The target is a barstar domain-containing protein from Bacillota, possibly just one domain of it; barstar is the inhibitor of the ribonuclease barnase. The site is a largely helical surface and an adjoining loop, where aspartates lie beside hydrophobic side chains.

Target sequence: MMRTYIIDGNKFSNIEGFFDEIDLIMIKGISFKTGHNLNAFRDILYGGFGCHEPGEPFVIKWLNYQKSRKELGDTLMLAIIDNIADHNDTGYDCKLELY

The starting design, an 87-residue minibinder: SPPRRTEAELRALSERIGARHGLGGVLERIFAESTELVRRQPDVVNAVFNVKAELRPALRAAGLSPEDVRIVLQYLTALVKRALAEQ

Structure prediction before any mutation:
Amino acid sequence: MMRTYIIDGNKFSNIEGFFDEIDLIMIKGISFKTGHNLNAFRDILYGGFGCHEPGEPFVIKWLNYQKSRKELGDTLMLAIIDNIADHNDTGYDCKLELY
Amino acid sequence: SPPRRTEAELRALSERIGARHGLGGVLERIFAESTELVRRQPDVVNAVFNVKAELRPALRAAGLSPEDVRIVLQYLTALVKRALAEQ
């Protein structure tokens, strides 16, 4: 029932591939190129890019999370998780599930 | 988009939040204990995520606003990042 985005770690192997995948899954249905950086990712998470609206609750399911952690490294992964998890109640309502 | 807050900025904000709620000592203990526990885990990222998920409702119950909780938990992540860099 709740809008769900699938980030599949088997579909990318580096940070540029991660952002390519985000463009594909979270702005699907709108022709839009994002800046490939964490600030742009934060803007996408706030919503308004055609997939979810600002304030709309959503779920992110990260499949093959351990592959992503190994390939992106702990520091970058922590920064990504901070963008997803730390904005609840202040910008967007997102539940993150790691598989 | 503006840059993320620095560790120093997060520390200052977290100290102000702690003082406002009478929780300065409690937060210092939470930060020290959580950082030590997390950096010993084989998956530090998952460990930080789980600790934050546990702390968030407790901090809200203690009266912190959602924004204050976000700042405090971001500071925890900054401390973990620094601890990992020192290893």

The binder meets the site with its N-terminal loop and its third and fourth helices. Every structure and effect here comes from comparing computed models, and none is measured. Each mutant is judged against the parent sequence, the best design up to that point.

The first mutant is N46M, in binder helix 3, where the asparagine makes a backbone hydrogen bond to target Y65. Predicted effect: strongly affinity-enhancing. Methionine keeps that bond and lies against target Y65 and L98, while binder P2 and F49 pick up target Y46 and L98, respectively. A flexible, nonpolar side chain probably suits this hydrophobic patch better than an amide does. N46M enters the parent sequence.

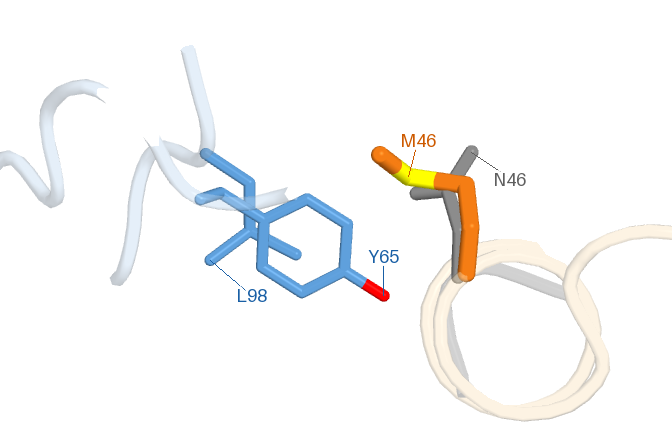
N46M beside target Y65 and L98, with the old side chain in gray, the new one in orange and target residues in blue. These views use one predicted model apiece and draw its polar contacts as dashes; some don't hold up in repeat predictions, and the text doesn't count them.

Next come P3R in the N-terminal loop, A12E in helix 1 and E67Q in helix 4. None of the three old residues does much at the interface, with P3 and A12 lacking any stable contact. The mutant's predicted association with the target is about on par with that of the parent sequence. R3 grazes target R42, Q67 grazes target D89, and E12 stays out of contact. Such marginal contacts plausibly count for little, and the mutations are dropped.

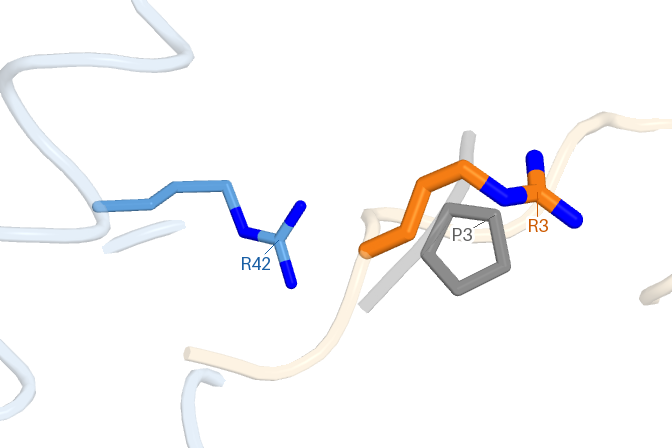
P3R with target R42.

R4M, F49L and R70V are made together. Loop residue R4 brushes target N39 and R42, F49 in helix 3 rests on target L96 and L98, and R70 in helix 4 on target D86. The model has this binder holding the target better. M4 settles against target L38 and R42, L49 shifts to target I81, and V70 stays on target D86, though binder M46 loses its backbone bond. Removing two arginines from the vicinity of target R42 may ease repulsion, but no single mutation can be credited. All three are carried forward.

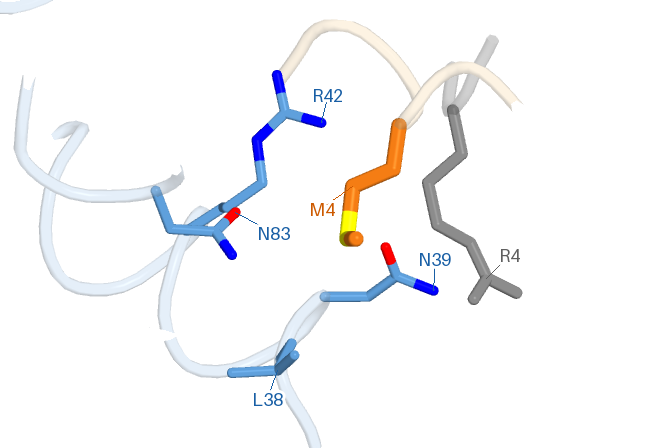
R4M with target L38, N39, R42 and N83.

E67Q is now tested alone, replacing a glutamate that only skims target D89. With this mutation, the target is expected to find the binder an essentially unchanged partner. The glutamine lightly touches target D89 and T90. Charge seems to matter little at this edge of the site, and the parent sequence stands.

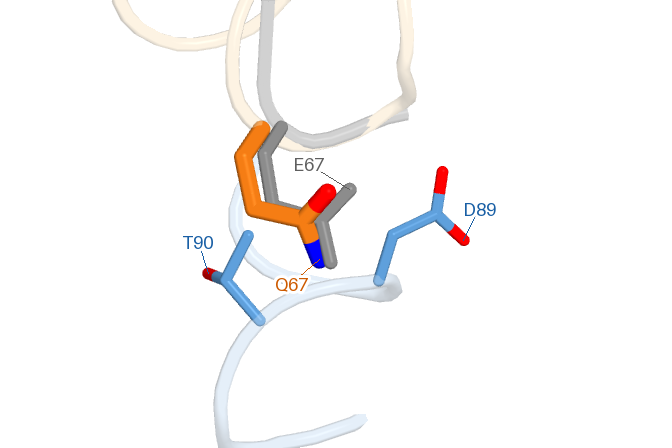
E67Q with target D89 and T90.

P3R is paired with T6S, both in the N-terminal loop. In the current parent sequence, P3 makes a backbone hydrogen bond to target R42, and T6 has no lasting contact. The modelled interface is better than that of the parent sequence. R3 only brushes target N39 and R42, and S6 stays clear, but binder M4 gains a backbone hydrogen bond to target N39, while binder E67 and V70 reach target T90 and H87. The loop may be seating differently; since P3R also appeared in a neutral mutant, arginine alone is not a clear explanation. Both mutations are kept.

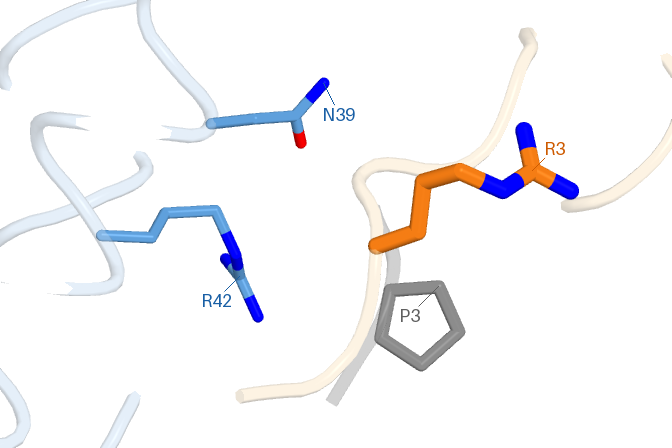
P3R with target N39 and R42.

Q74D alters a helix 4 glutamine in light contact with target R42, D82 and H87. Predicted effect: strongly affinity-reducing. The new carboxylate sits near target D82, binder T77 loses its hydrogen bond to that residue, and binder V70 leaves target H87. Repulsion between the aspartates is the likely cause. The mutation is discarded.

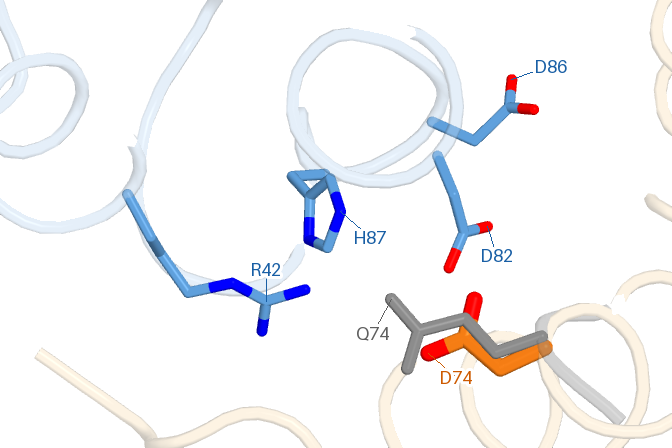
Q74D with target R42, D82, D86 and H87.

The next mutant combines Q74N, at that same lightly engaged glutamine, with L49V, whose leucine leans on target I81. Its computed association is disfavored relative to the parent sequence. V49 still reaches target I81 and N74 grazes target D82 and D86, while binder M4 loses its bond to target N39. The loss is smaller than with Q74D, consistent with an added penalty for charge there, but either shortened side chain could be responsible. Neither is kept.

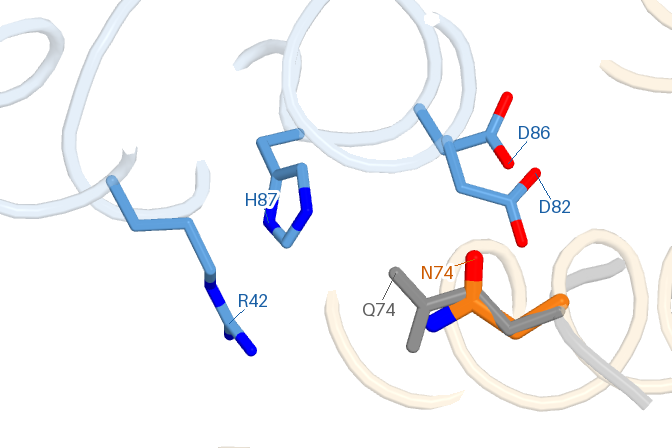
Q74N with target R42, D82, D86 and H87.

V80F replaces a helix 4 valine that just reaches target L78. The mutation is predicted to make the binder hold the target far worse. The ring adds no real contact, and the hydrogen bond from binder T77 to target D82 disappears. Its bulk may nudge the helix out of place. V80 stays.

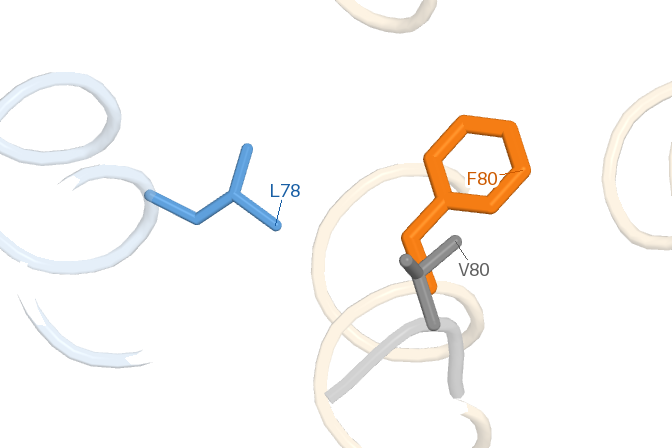
V80F with target L78.

M46P and V70R change the residues lying on target L98 and on target D86 and H87, respectively. With both installed, the target is expected to find a much looser partner. P46 merely grazes target Y65, and R70 contacts target D86, H87 and T90 but brings positive charge near target R42. Binder V45 also loses target R69 and D74. Proline may distort helix 3 as well as giving up the methionine's packing, though the two mutations cannot be separated. The parent sequence is retained.

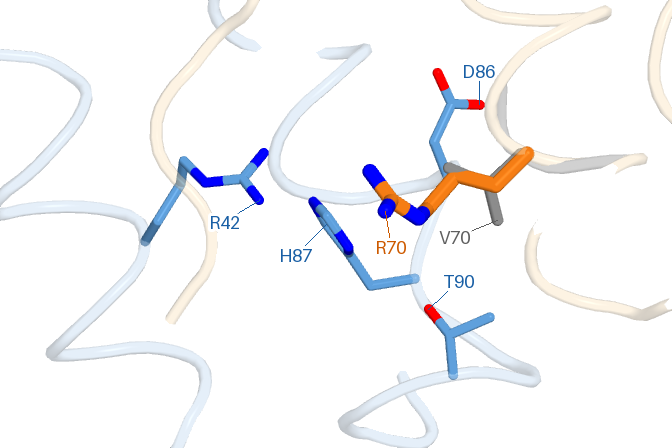
V70R with target R42, D86, H87 and T90.

R3P and M4R restore two starting residues. R3 brushes target N39 and R42, while M4 rests on target L38 and R42 and bonds through its backbone to target N39. The modelled interface is worse than that of the parent sequence. P3 makes no stable contact, and R4 keeps target L38 and hydrogen-bonds to target N83, but lets go of N39 and R42. The new bond apparently does not repay the loop's lost contacts, and the pair is dropped.

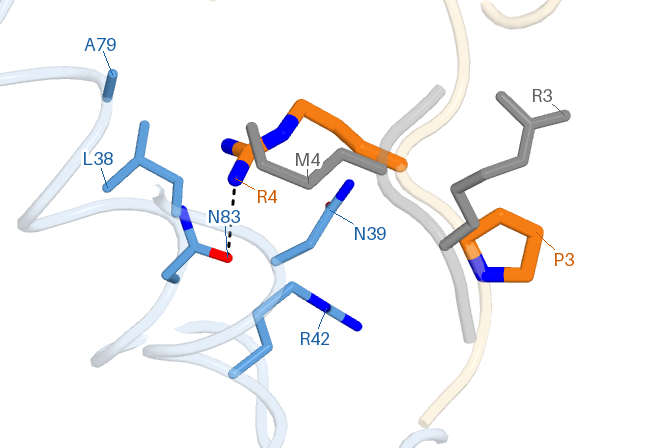
M4R and R3P with target L38, N39, R42, A79 and N83.

K52G removes a helix 3 lysine that forms salt bridges with target D82 and D86. Predicted effect: strongly affinity-reducing. The model cannot place this mutant on the target with confidence, so its contacts are unknown. Losing both salt bridges probably removes an anchor, and glycine may also weaken the helix. K52 stays.

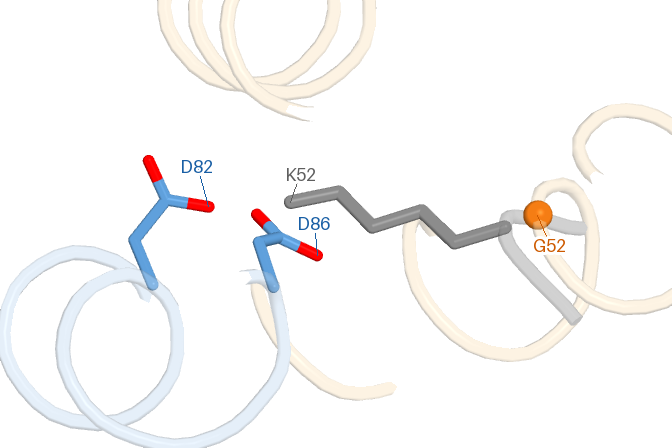
K52G, laid onto the parent sequence's pose, with target D82 and D86.

L84F sits near the end of helix 4, where leucine skims target D74, T75 and L78. For this mutant, the predicted association is less favorable than for the parent sequence. The ring comes to rest on target D74, perhaps a poor match between a nonpolar face and a carboxylate. It is not adopted.

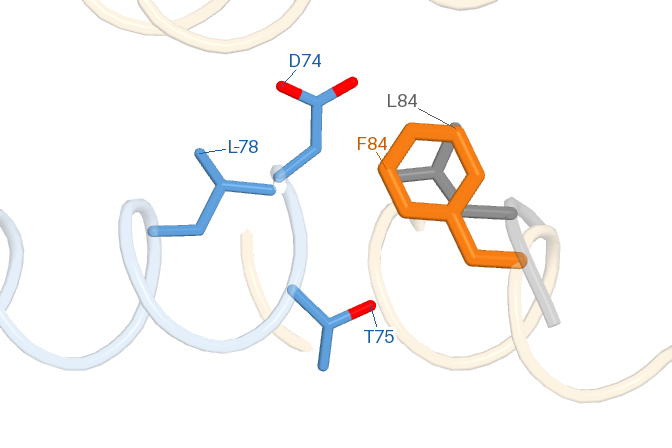
L84F with target D74, T75 and L78.

S1L, K52Y and T77R come as a set. S1 hydrogen-bonds to target D43 and touches target Y46, K52 bridges target D82 and D86, and T77 lies on target L78 and hydrogen-bonds to target D82. The mutant is computed to bind far worse. L1 keeps the packing without the bond, Y52 has no stable contact, and binder P2 and M4 lose their backbone bonds. R77 takes over both salt bridges, suggesting that supplying the charge from elsewhere is not enough to offset these losses. All three are discarded.

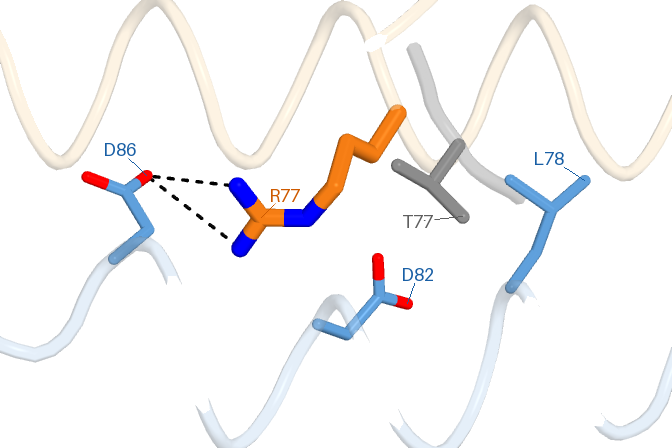
T77R with target L78, D82 and D86.

V48I and L84A change a helix 3 valine seated on target L78 and the leucine skimming target D74, T75 and L78. The target is predicted to find this a much looser partner. I48 only grazes target L78, A84 makes no stable contact, and binder V45 and K81 lose target D74 and T75. The fit around target L78 may be sensitive to side-chain size, though the blame cannot be divided. Neither is carried forward.

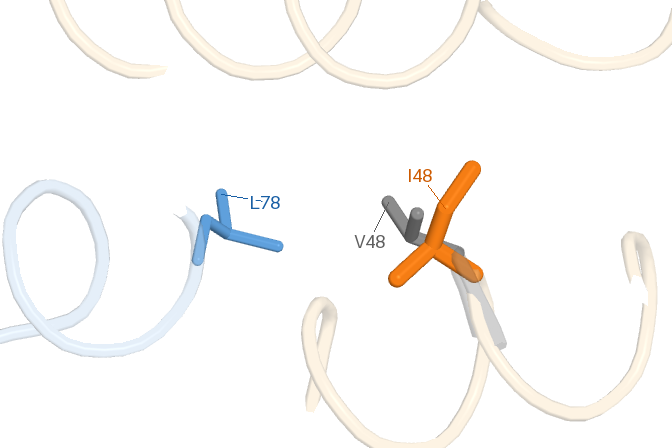
V48I with target L78.

V44I, R56F and L84I are introduced together. V44 in helix 3 brushes target R69, D74 and L78, and L84 makes its light contacts nearby. R56, also in helix 3, holds target D86 by a salt bridge and a hydrogen bond to its backbone. The modelled interface is far worse than that of the parent sequence, and no reliable arrangement of the complex emerges. Phenylalanine can make neither of the arginine's interactions, which makes R56F a plausible but unproven cause. The set is dropped.

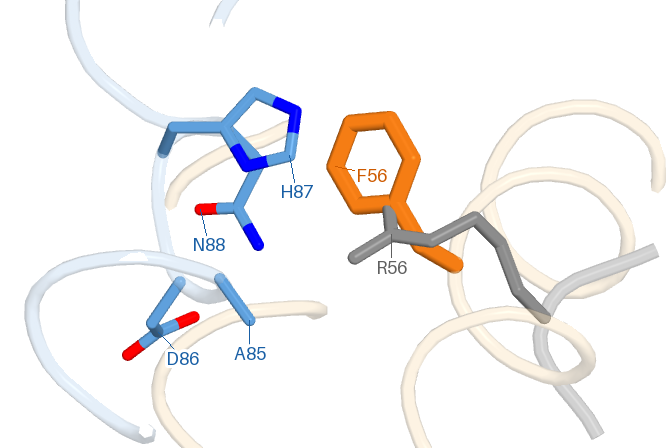
R56F with target A85, D86, H87 and N88.

M4R and M46N revert the methionines lying on target L38 and R42 and on target L98. Predicted effect: strongly affinity-reducing. R4 trades its contacts for a salt bridge with target D82, and N46 only brushes target Y65 and L98. This agrees with the earlier gain from N46M and suggests that the extra salt bridge cannot replace the lost packing. Both methionines stay.

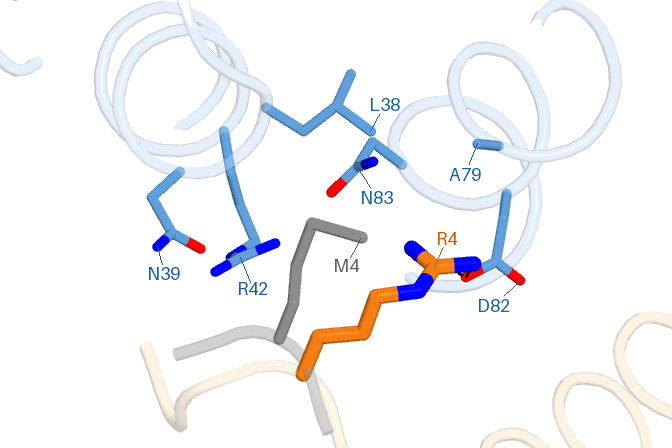
M4R with target L38, N39, R42, A79, D82 and N83.

The best design carries P3R, R4M, T6S, N46M, F49L and R70V. Its interface is modelled with confidence, and it is predicted to bind far better than the starting design.

Final sequence: SPRMRSEAELRALSERIGARHGLGGVLERIFAESTELVRRQPDVVMAVLNVKAELRPALRAAGLSPEDVVIVLQYLTALVKRALAEQ

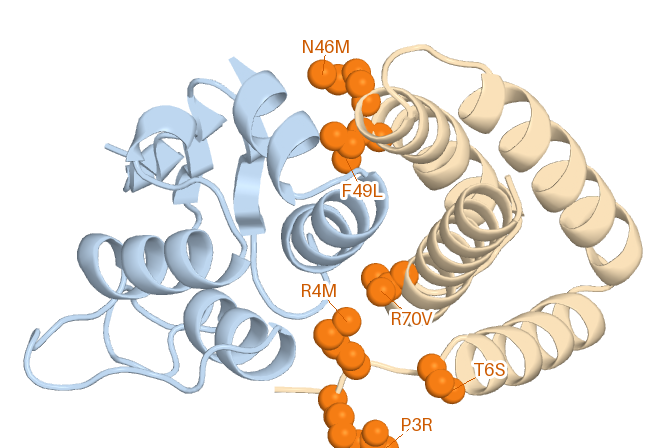
The final complex, with the target in pale blue, the binder in pale orange and side chains that differ from the start as orange spheres.

The predictions favor a binder that covers the target's hydrophobic patch with well-fitted nonpolar side chains: M46 on target L98, the clearest single gain, with V45 and V48 on target L78 and L49 on target I81. They favor positive charge at binder positions 52 and 56, facing target D82 and D86, along with T77's hydrogen bond to target D82. Binder D43 pairs with target R69, although it was never varied. Near target R42, the preferred designs have uncharged M4 and V70, with support only from combined mutations, while position 67 accepts glutamate or glutamine. The models argue against negative charge at binder position 74, aromatic bulk at 80 or 84, glycine at 52, and probably proline in helix 3.